The starting design was a 65-residue minibinder that laid two helices against a phospholipase D-like domain-containing protein from Bacteroidales.

Target sequence: MYKRRLKGYASVGYKIQQSDSKDLFGVGQSAIFTGKNYQDSFFADLLNASKSIIISATKLWFAKRVPILELLAELSARGVEVIVFTRQLSDKDKMLLSGVQVNVKEKLSLHASIIDKSVVWYGSVNYLGYNAEDNHTMRIMESSIAEEVIEILYE

Starting binder: MSEEEEERRFREEQVYYLKKLIRLSHENPATEEDHAELAEALERGTLEELYELLRERFEERRRRQ

Co-folded model of the target and the binder:
């Protein structure tokens, strides 16, 4: 992989091919993000959702009106099934998540988001809360991983 | 075996171990460092090695409780 990227600039701009390269997504078709750089790609996946969104976040943190709340409500109104798993649901957060099905699991330890049962975001990033730079998440395009995570959530 | 078949087998192996790692991390208190190692192992294609390491690490953490 890296040797192809280092094939010398004089051989017709390996740098340009790197910007379009399938190698950026690698085997497994995944990408890795931090708690500070995941949001654009994550929101793009949500915007493209057509069937279902399942988000597991152990703690909900909505300091102010959050763009993700508006997006989830819009998707739900358009017929996308939106489900949230969390450990606790305050009355305030219940009102903010109106139109979203919320499953409370007191022992929930999983941070994941599954979009259309085919794209999986998984890691230490809280998709509905606060994150630091050292939080990580993977984006995985594999339906059998989605099935596994969903199975865990409904156990 | 063709190059395409080797890539398919490698992907299937990585998917297999990723499932095991996710379930292991659900059953145990995984740290931020554990998740960073998982992301790195996925990128490197070394999920089997990580699974064996984390299984032992989580067993040791449990025995200390």
């Amino acid at each position: 992989m890296y040797k192809r990227r280092l094939k010398g600039y004089a051989s017709v701009g390996y740098k340009i091919q790197q910007s379009d390269s399938k190698d950026l997504f690698g085997v497994g078709q995944s990408a890795i993000f931090t708690g500070k750089n995941y949001q654009d790609s994550f929101f793009a996946d949500l915007l493209n959702a057509s069937k279902s969104i399942i988000i597991s976040a152990t703690k909900l943190w909505f300091a102010k009106r959050v763009p993700i709340l508006e997006l989830l409500a819009e998707l739900s109104a358009r017929g996308v099934e939106v489900i949230v798993f969390t450990r606790q649901l305050s009355d305030k957060d219940k009102m903010l998540l109106s139109g979203v099905q919320v499953n409370v699991k007191e022992k929930l330890s999983l941070h994941a988001s599954i979009i259309d049962k085919s794209v999986v975001w998984y890691g230490s990033v809280n998709y509905l809360g606060y994150n630091a730079e050292d939080n990580h998440t993977m984006r995985i395009m594999e339906s059998s991983i989605a099935e596994e995570v969903i199975e865990i959530l409904y156990e | 075996m063709s190059e395409e078949e080797e890539e398919r087998r490698f992907r299937e192996e990585q998917v297999y171990y990723l499932k095991k790692l996710i379930r292991l991390s659900h059953e145990n208190p995984a740290t931020e460092e554990d998740h960073a190692e998982l992301a790195e192992a996925l990128e490197r294609g070394t999920l089997e090695e990580l699974y064996e390491l984390l299984r032992e690490r989580f067993e040791e953490r449990r025995r200390r409780q």

All structures and binding outcomes here were computed predictions, not measurements.

On the binder's first helix, Val15, Leu18 and Ile22 covered a largely hydrophobic target surface that included Tyr122, Ile140, Ile145 and Val149. Binder Arg11 and Arg23 formed salt bridges with target glutamates, and binder His26 hydrogen-bonded to target Ser109. The second helix set His35, Leu38, Ala39 and Leu42 against the target's strands, around Tyr122 and Met138. Each step modified the best design so far, called the working design.

## Step 1: p.Arg11Glu/p.Glu43Ala

Binder Arg11 had a salt bridge to target Glu142 and a hydrogen bond to the Met141 backbone, while Glu43 rested on target Ile32. The variant's predicted grip was about as tight as before, and the starting design stayed. Glu11 only grazed target Gly26, and Ala43 target Ile32, suggesting that the original contacts were dispensable.

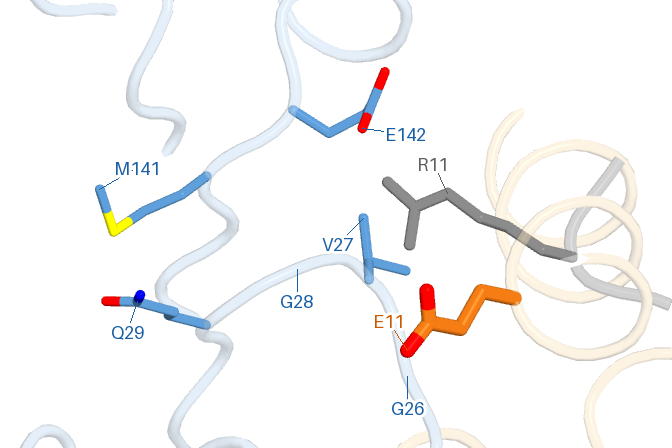
The p.Arg11Glu site, with the old side chain gray, the new one orange and target residues, including Gly26, Met141 and Glu142, blue. Only one of the repeated predictions is pictured each time, with dashes for its possible hydrogen bonds; the text goes by what most predictions agree on, which may be fewer bonds.

## Step 2: p.Leu18Glu/p.Leu42Asn

Binder Leu18 lay against target Ile140 and Ile145, and Leu42 against target Met138 and Ile140. Following these replacements, predicted binding was greatly reduced. The variant could not be placed reliably, probably because burying polar groups on this greasy surface was costly.

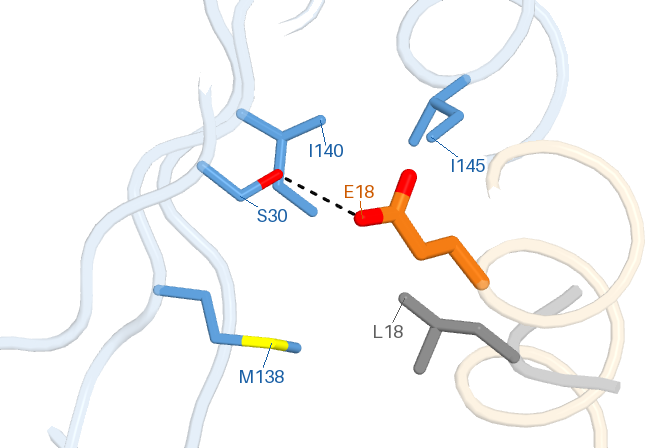
The p.Leu18Glu site with target Met138, Ile140 and Ile145.

## Step 3: p.Val15Ala/p.Lys19Leu

Binder Val15 touched target Glu142 and Ile145, and Lys19 ran along target Ser144, Ile145 and Glu148. The variant's computed affinity was lower than the working design's. Ala15 made only faint contact, while Leu19 still reached target Ile145 and Glu148. The binder shifted, gaining contacts through Ile22 and Ser25 but losing salt bridges to target Glu142 and Glu148. Those losses and thinner packing may have outweighed the gains.

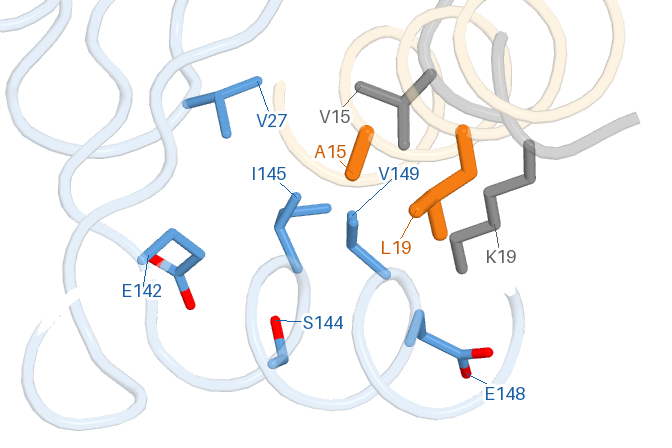
The p.Val15Ala/p.Lys19Leu sites with target Glu142, Ile145 and Glu148.

## Step 4: p.Val15Thr/p.His35Asp

Binder Val15 met target Glu142 and Ile145, while His35 covered target Tyr122, Gly123 and Ser124. In the model, the variant seemed to bind less strongly than the working design. Thr15 kept valine's contacts, but Asp35 found no stable partner, and the binder moved, losing polar bonds from Arg11 and Glu32. Exchanging a ring for a short acid plausibly contributed.

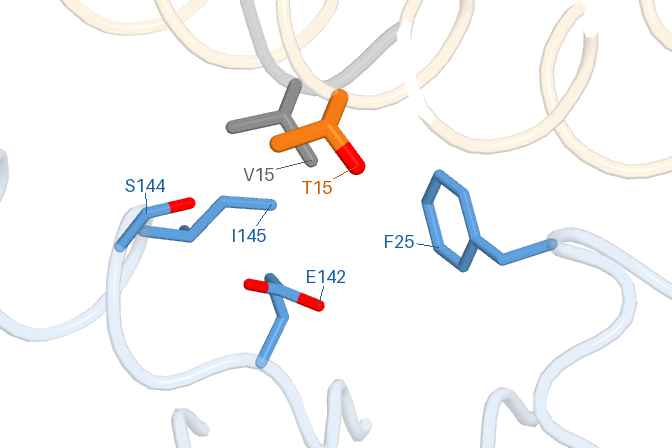
The p.Val15Thr site with target Glu142 and Ile145.

## Step 5: p.Val15Ala/p.Ile22Thr

Binder Val15 sat on target Glu142 and Ile145, and Ile22 on target Tyr122 and Val149. Against this variant, the working design was predicted to remain by far the better binder. No dependable bound arrangement emerged, perhaps because the first helix had lost hydrophobic surface at two points.

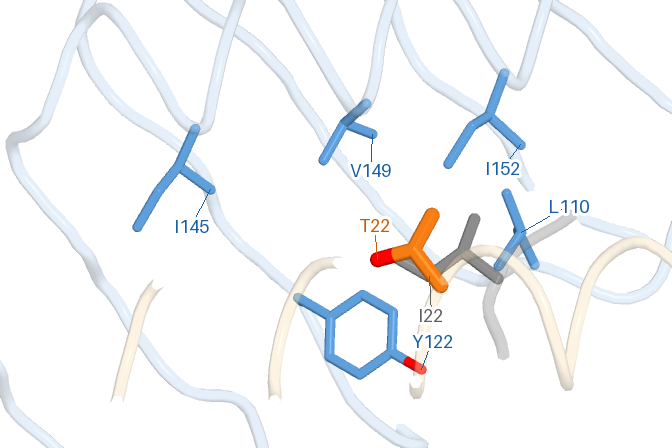
The p.Ile22Thr site with target Tyr122 and Val149.

## Step 6: p.Ile22Phe/p.Ser25Lys

Binder Ile22 fitted against target Tyr122 and Val149, while Ser25 just brushed that tyrosine. The variant's modelled affinity came out far behind the working design's. Phe22 additionally reached target Ile145, and Lys25 engaged target Ser109 and Leu110. However, the binder shifted, and its Leu18 left target Ile140. The larger side chains may have gained contacts at the expense of the overall fit.

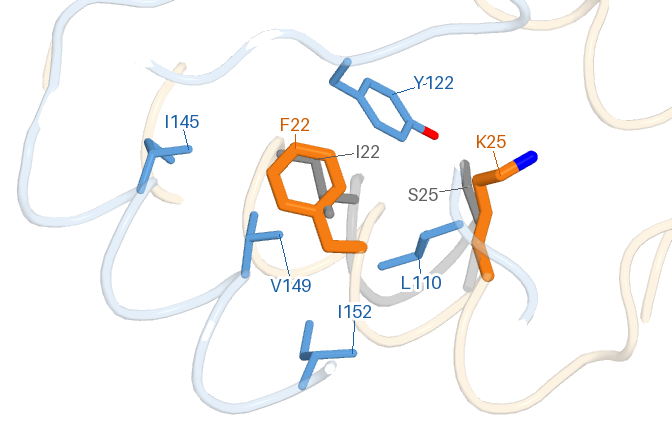
The p.Ile22Phe/p.Ser25Lys sites with target Leu110, Tyr122, Ile145 and Val149.

## Step 7: p.Arg23Asp/p.Glu32Asp

Binder Arg23 paired with target Glu148 and Glu155 and leaned on Ile152. Binder Glu32 hydrogen-bonded to target Ser124 and Asn135. The predicted grip was much looser than before. Asp23 put a negative charge beside target Glu148, and the shorter Asp32 scarcely reached its former partners. Repulsion in place of attraction was a likely contributor.

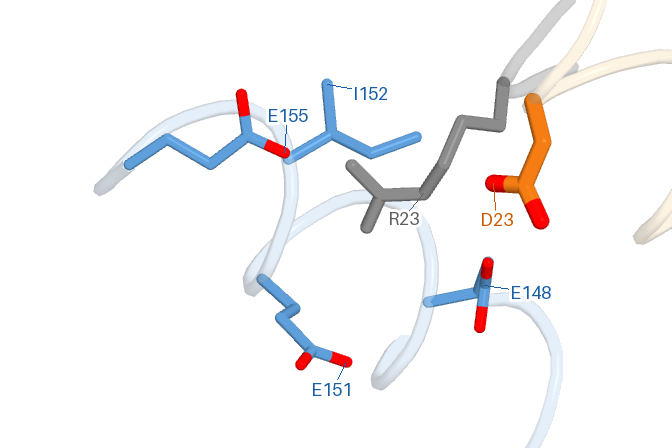
The p.Arg23Asp site with target Glu148, Glu151, Ile152 and Glu155.

## Step 8: p.Ile22Val/p.Glu32His

Binder Ile22 contacted target Tyr122 and Val149, and Glu32 bonded to target Ser124 and Asn135. Following the replacements, computed binding was essentially unaltered, and neither was kept. Val22 retained only the tyrosine contact, while His32 lay against target Asp134 and Asn135 and hydrogen-bonded to the aspartate's backbone. Either both changes were tolerated or their effects cancelled.

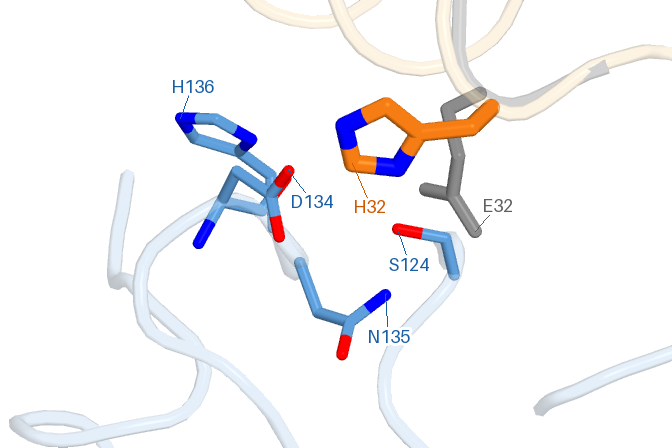
The p.Glu32His site with target Ser124, Asp134 and Asn135.

## Step 9: p.Val15Ile/p.His35Phe

Binder Val15 adjoined target Glu142 and Ile145, and His35 lay over target Tyr122, Gly123 and Ser124. Predicted affinity was higher, and this variant became the working design. Both new residues kept the same partners, although binder Glu32 lost its hydrogen bond to target Asn135. Fuller hydrophobic coverage probably helped, but neither replacement was tested alone.

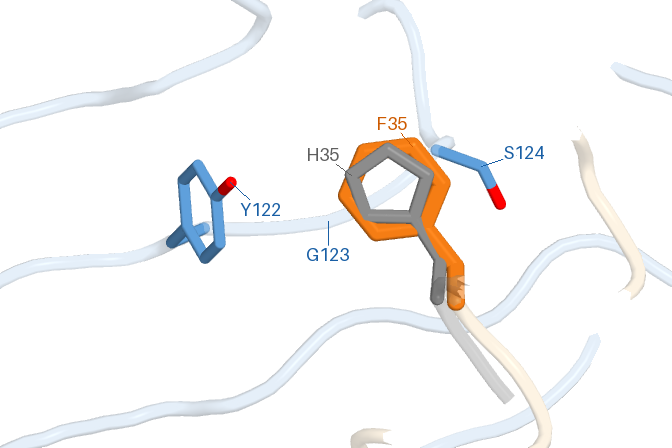
The p.His35Phe site with target Tyr122, Gly123 and Ser124.

## Step 10: p.Leu18Val/p.Glu43Ala

Binder Leu18 spanned target Ile140 and Ile145, and Glu43 touched target Ile32. The modelled variant appeared to bind less strongly than the working design. Val18 met target Phe25 and Ile145 but no longer Ile140, and Ala43 skimmed target Ala10 and Ile32. Valine may have been too short to do leucine's job.

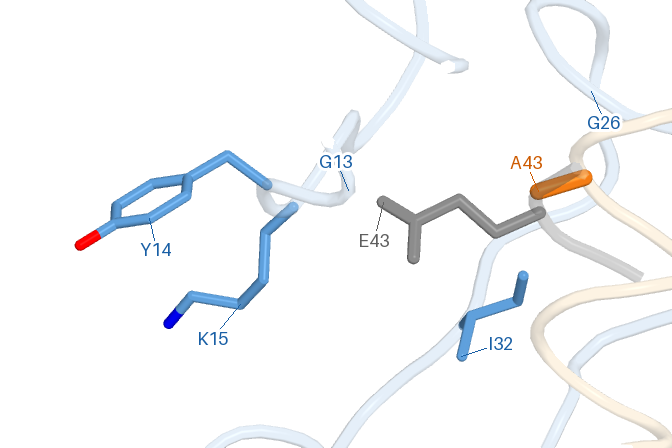
The p.Glu43Ala site with target Tyr14, Lys15 and Ile32.

## Step 11: p.Glu32Asn/p.Glu43Ala

Binder Glu32 now sat near the similarly charged target Asp134, while Glu43 still rested on target Ile32. With these replacements, the working design was predicted to be outperformed, and both were carried forward. Asn32 hydrogen-bonded to target Asn135, and Ala43 kept only slight contact with target Ile32. Relief of repulsion was a plausible reason, although the two effects were not separated.

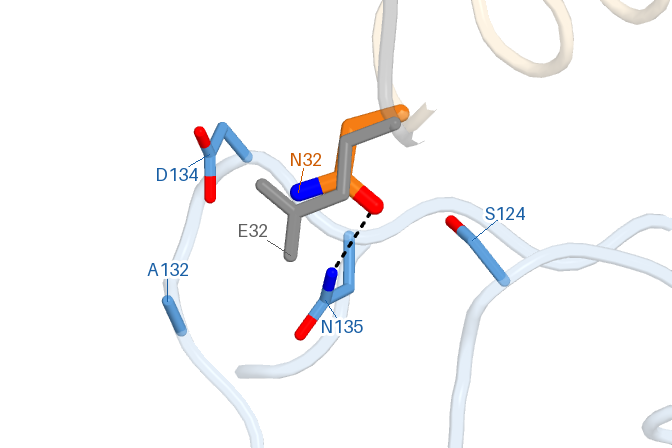
The p.Glu32Asn site with target Ser124, Asp134 and Asn135.

## Step 12: p.Phe35Glu/p.Ala43Gln

Binder Phe35 covered target Tyr122, Gly123 and Ser124, and Ala43 grazed target Ile32. Set against the working design, the variant's expected affinity fell far behind. The binder shifted, and although Gln43 reached target Ile32, Glu35 missed target Tyr122. As in step 4, an acid seemed a poor substitute for a ring here.

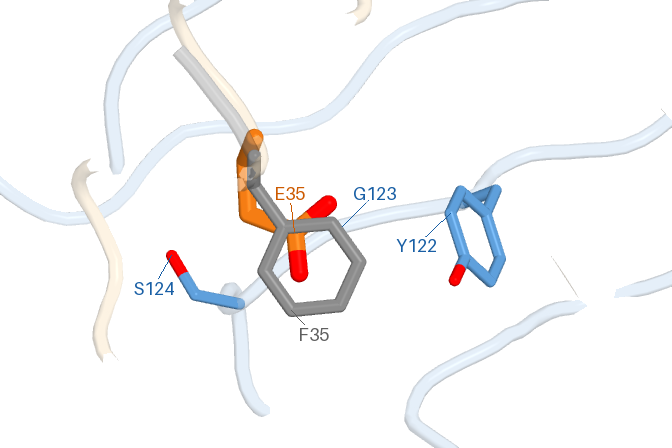
The p.Phe35Glu site with target Tyr122, Gly123 and Ser124.

## Step 13: p.Ser25Thr/p.Pro29Gly

Binder Ser25 lightly touched target Tyr122, and Pro29, in the binder's connecting loop, had no lasting contact. The computed grip was neither clearly tighter nor looser, so the working design stood. Thr25 hydrogen-bonded to target Tyr122, and the repositioned binder also met target Leu110 and His136. These added contacts did not explain the level result.

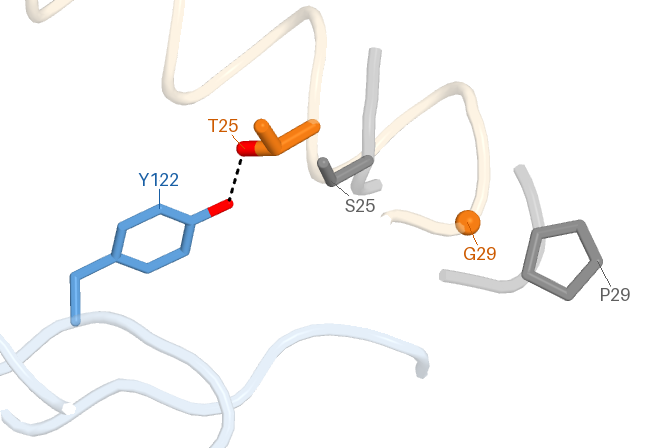
The p.Ser25Thr/p.Pro29Gly sites with target Tyr122.

## Step 14: p.Arg8Leu/p.Phe10Ile

Neither Arg8 nor Phe10, early in the binder's first helix, consistently touched the target. After their replacement, predicted binding was about the same, and the variant was set aside. Although the binder moved, neither new residue engaged the target, suggesting that both lay outside the interface.

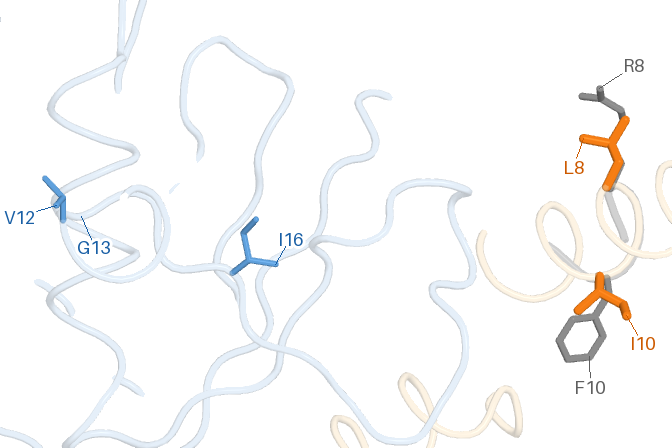
The p.Arg8Leu/p.Phe10Ile sites with target Val12, Gly13 and Ile16.

## Step 15: p.Asn32Tyr/p.Gly45Val

Binder Asn32 hydrogen-bonded to target Asn135, while the binder's loop residue Gly45 had no regular partner. Modelled affinity was far lower than the working design's. Tyr32 lay on target Ser124 instead, and the Val45 backbone bonded to target Tyr9. The binder shifted, pulling Leu38 off target Tyr122 and Ala39 off target Ile32 and Met138. Added bulk at either end may have unseated the second helix.

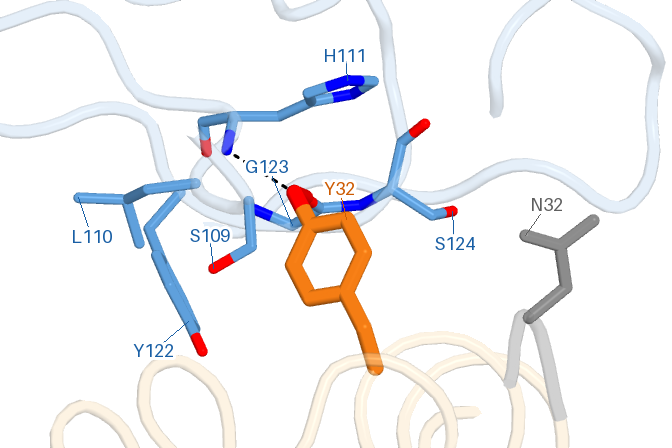
The p.Asn32Tyr site with target Tyr122, Gly123 and Ser124, the old binder overlaid on the new pose.

## Step 16: p.Glu6Val/p.Ile22Glu

Binder Glu6 had no persistent contact, whereas Ile22 nestled against target Tyr122 and Val149. The prediction suggested that the variant bound far less strongly than the working design. Its placement was too uncertain to assign contacts, but a carboxylate facing hydrophobic target residues was the likely problem.

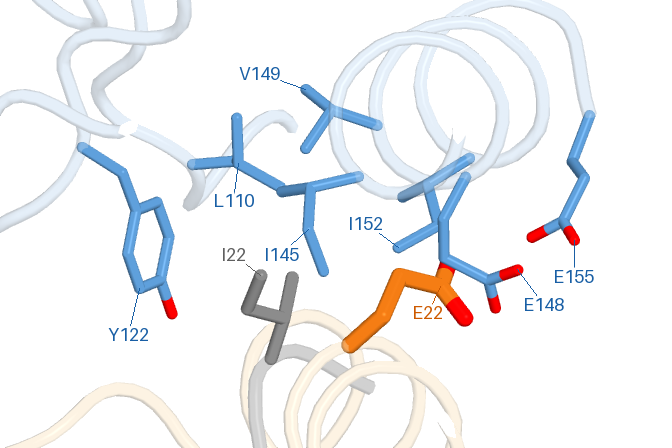
The p.Ile22Glu site with target Tyr122 and Val149, the variant overlaid on the earlier design's pose.

## Step 17: p.Glu6Met/p.Glu7Val

Binder Glu6 and Glu7, near the N-terminus, made no sustained target contact. With both replaced, the working design was predicted to be roughly matched, and it was retained. The binder shifted, but Met6 and Val7 also found no steady partners, so their hydrophobicity probably had nothing to act on.

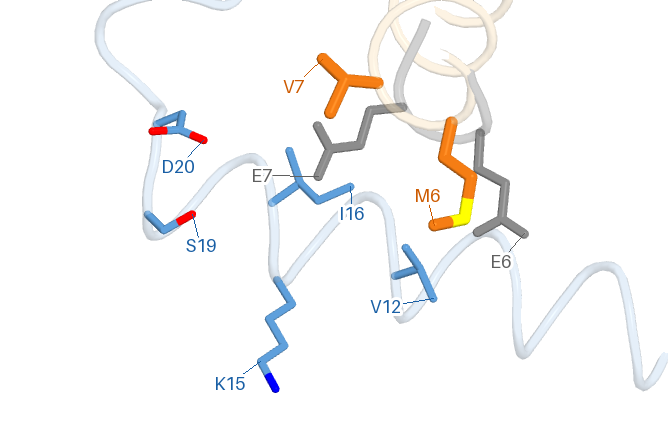
The p.Glu6Met/p.Glu7Val sites with target Val12, Lys15 and Ile16.

## Step 18: p.Leu38Asp/p.Ala43Lys

Binder Leu38 bridged target Tyr122 and Met138, and Ala43 brushed target Ile32. The variant's predicted affinity came out far behind the working design's. Lys43 reached target Phe25, but Asp38 held no stable contact, and Leu42 left target Met138 as the binder moved. Weakened hydrophobic packing along the second helix probably explained the decline.

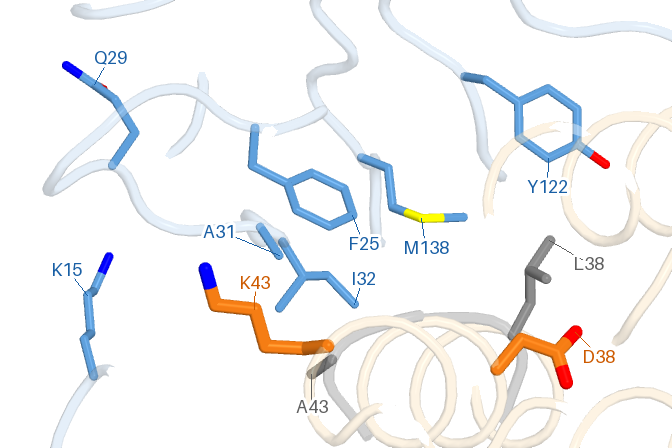
The p.Leu38Asp/p.Ala43Lys sites with target Phe25, Ile32, Tyr122 and Met138.

## The resulting design

The best design came from step 11 and carried p.Val15Ile/p.Glu32Asn/p.His35Phe/p.Glu43Ala. Its predicted binding was far better than the starting design's, and its interface was modelled with confidence.

Final binder: MSEEEEERRFREEQIYYLKKLIRLSHENPATNEDFAELAEALARGTLEELYELLRERFEERRRRQ

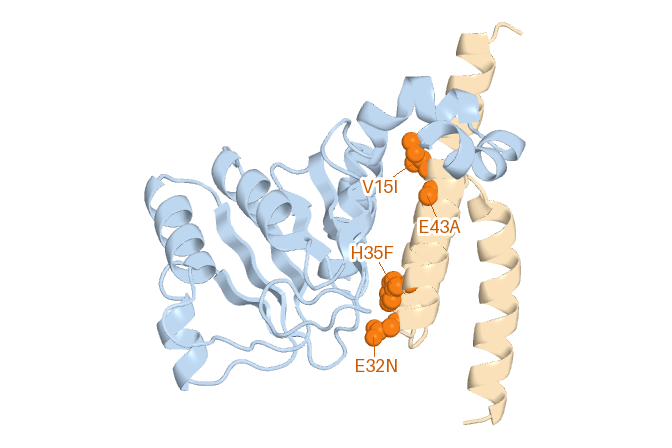
The whole final complex, with the target pale blue, the binder pale orange and the side chains changed from the start as orange spheres.

## What the predictions favored

Because replacements came in pairs, preferences at single positions remained inferences. The predictions favored a hydrophobic binder face, with Ile15, Leu18 and Ile22 over target Ile140, Ile145 and Val149, and Phe35, Leu38, Ala39 and Leu42 around target Tyr122 and Met138. Binder position 35 suited a ring, and position 22 a medium aliphatic side chain, either isoleucine or valine.

At the rim, they favored binder Arg23 facing target Glu148, Glu151 and Glu155, and a compact, neutral hydrogen-bonding residue at position 32 beside target Asp134 and Asn135. Binder His26 kept its bonds to target Ser109 in the final design but was never varied. Binder positions 6, 7, 8, 10, 11 and 29 tolerated change, position 25 accepted threonine, and alanine sufficed at 43.

The binder changes they disfavored were acids at 18, 22, 23, 35 or 38, small polar residues at 22 or 42, shorter side chains at 15 or 18, and large aromatics at 22 or 32.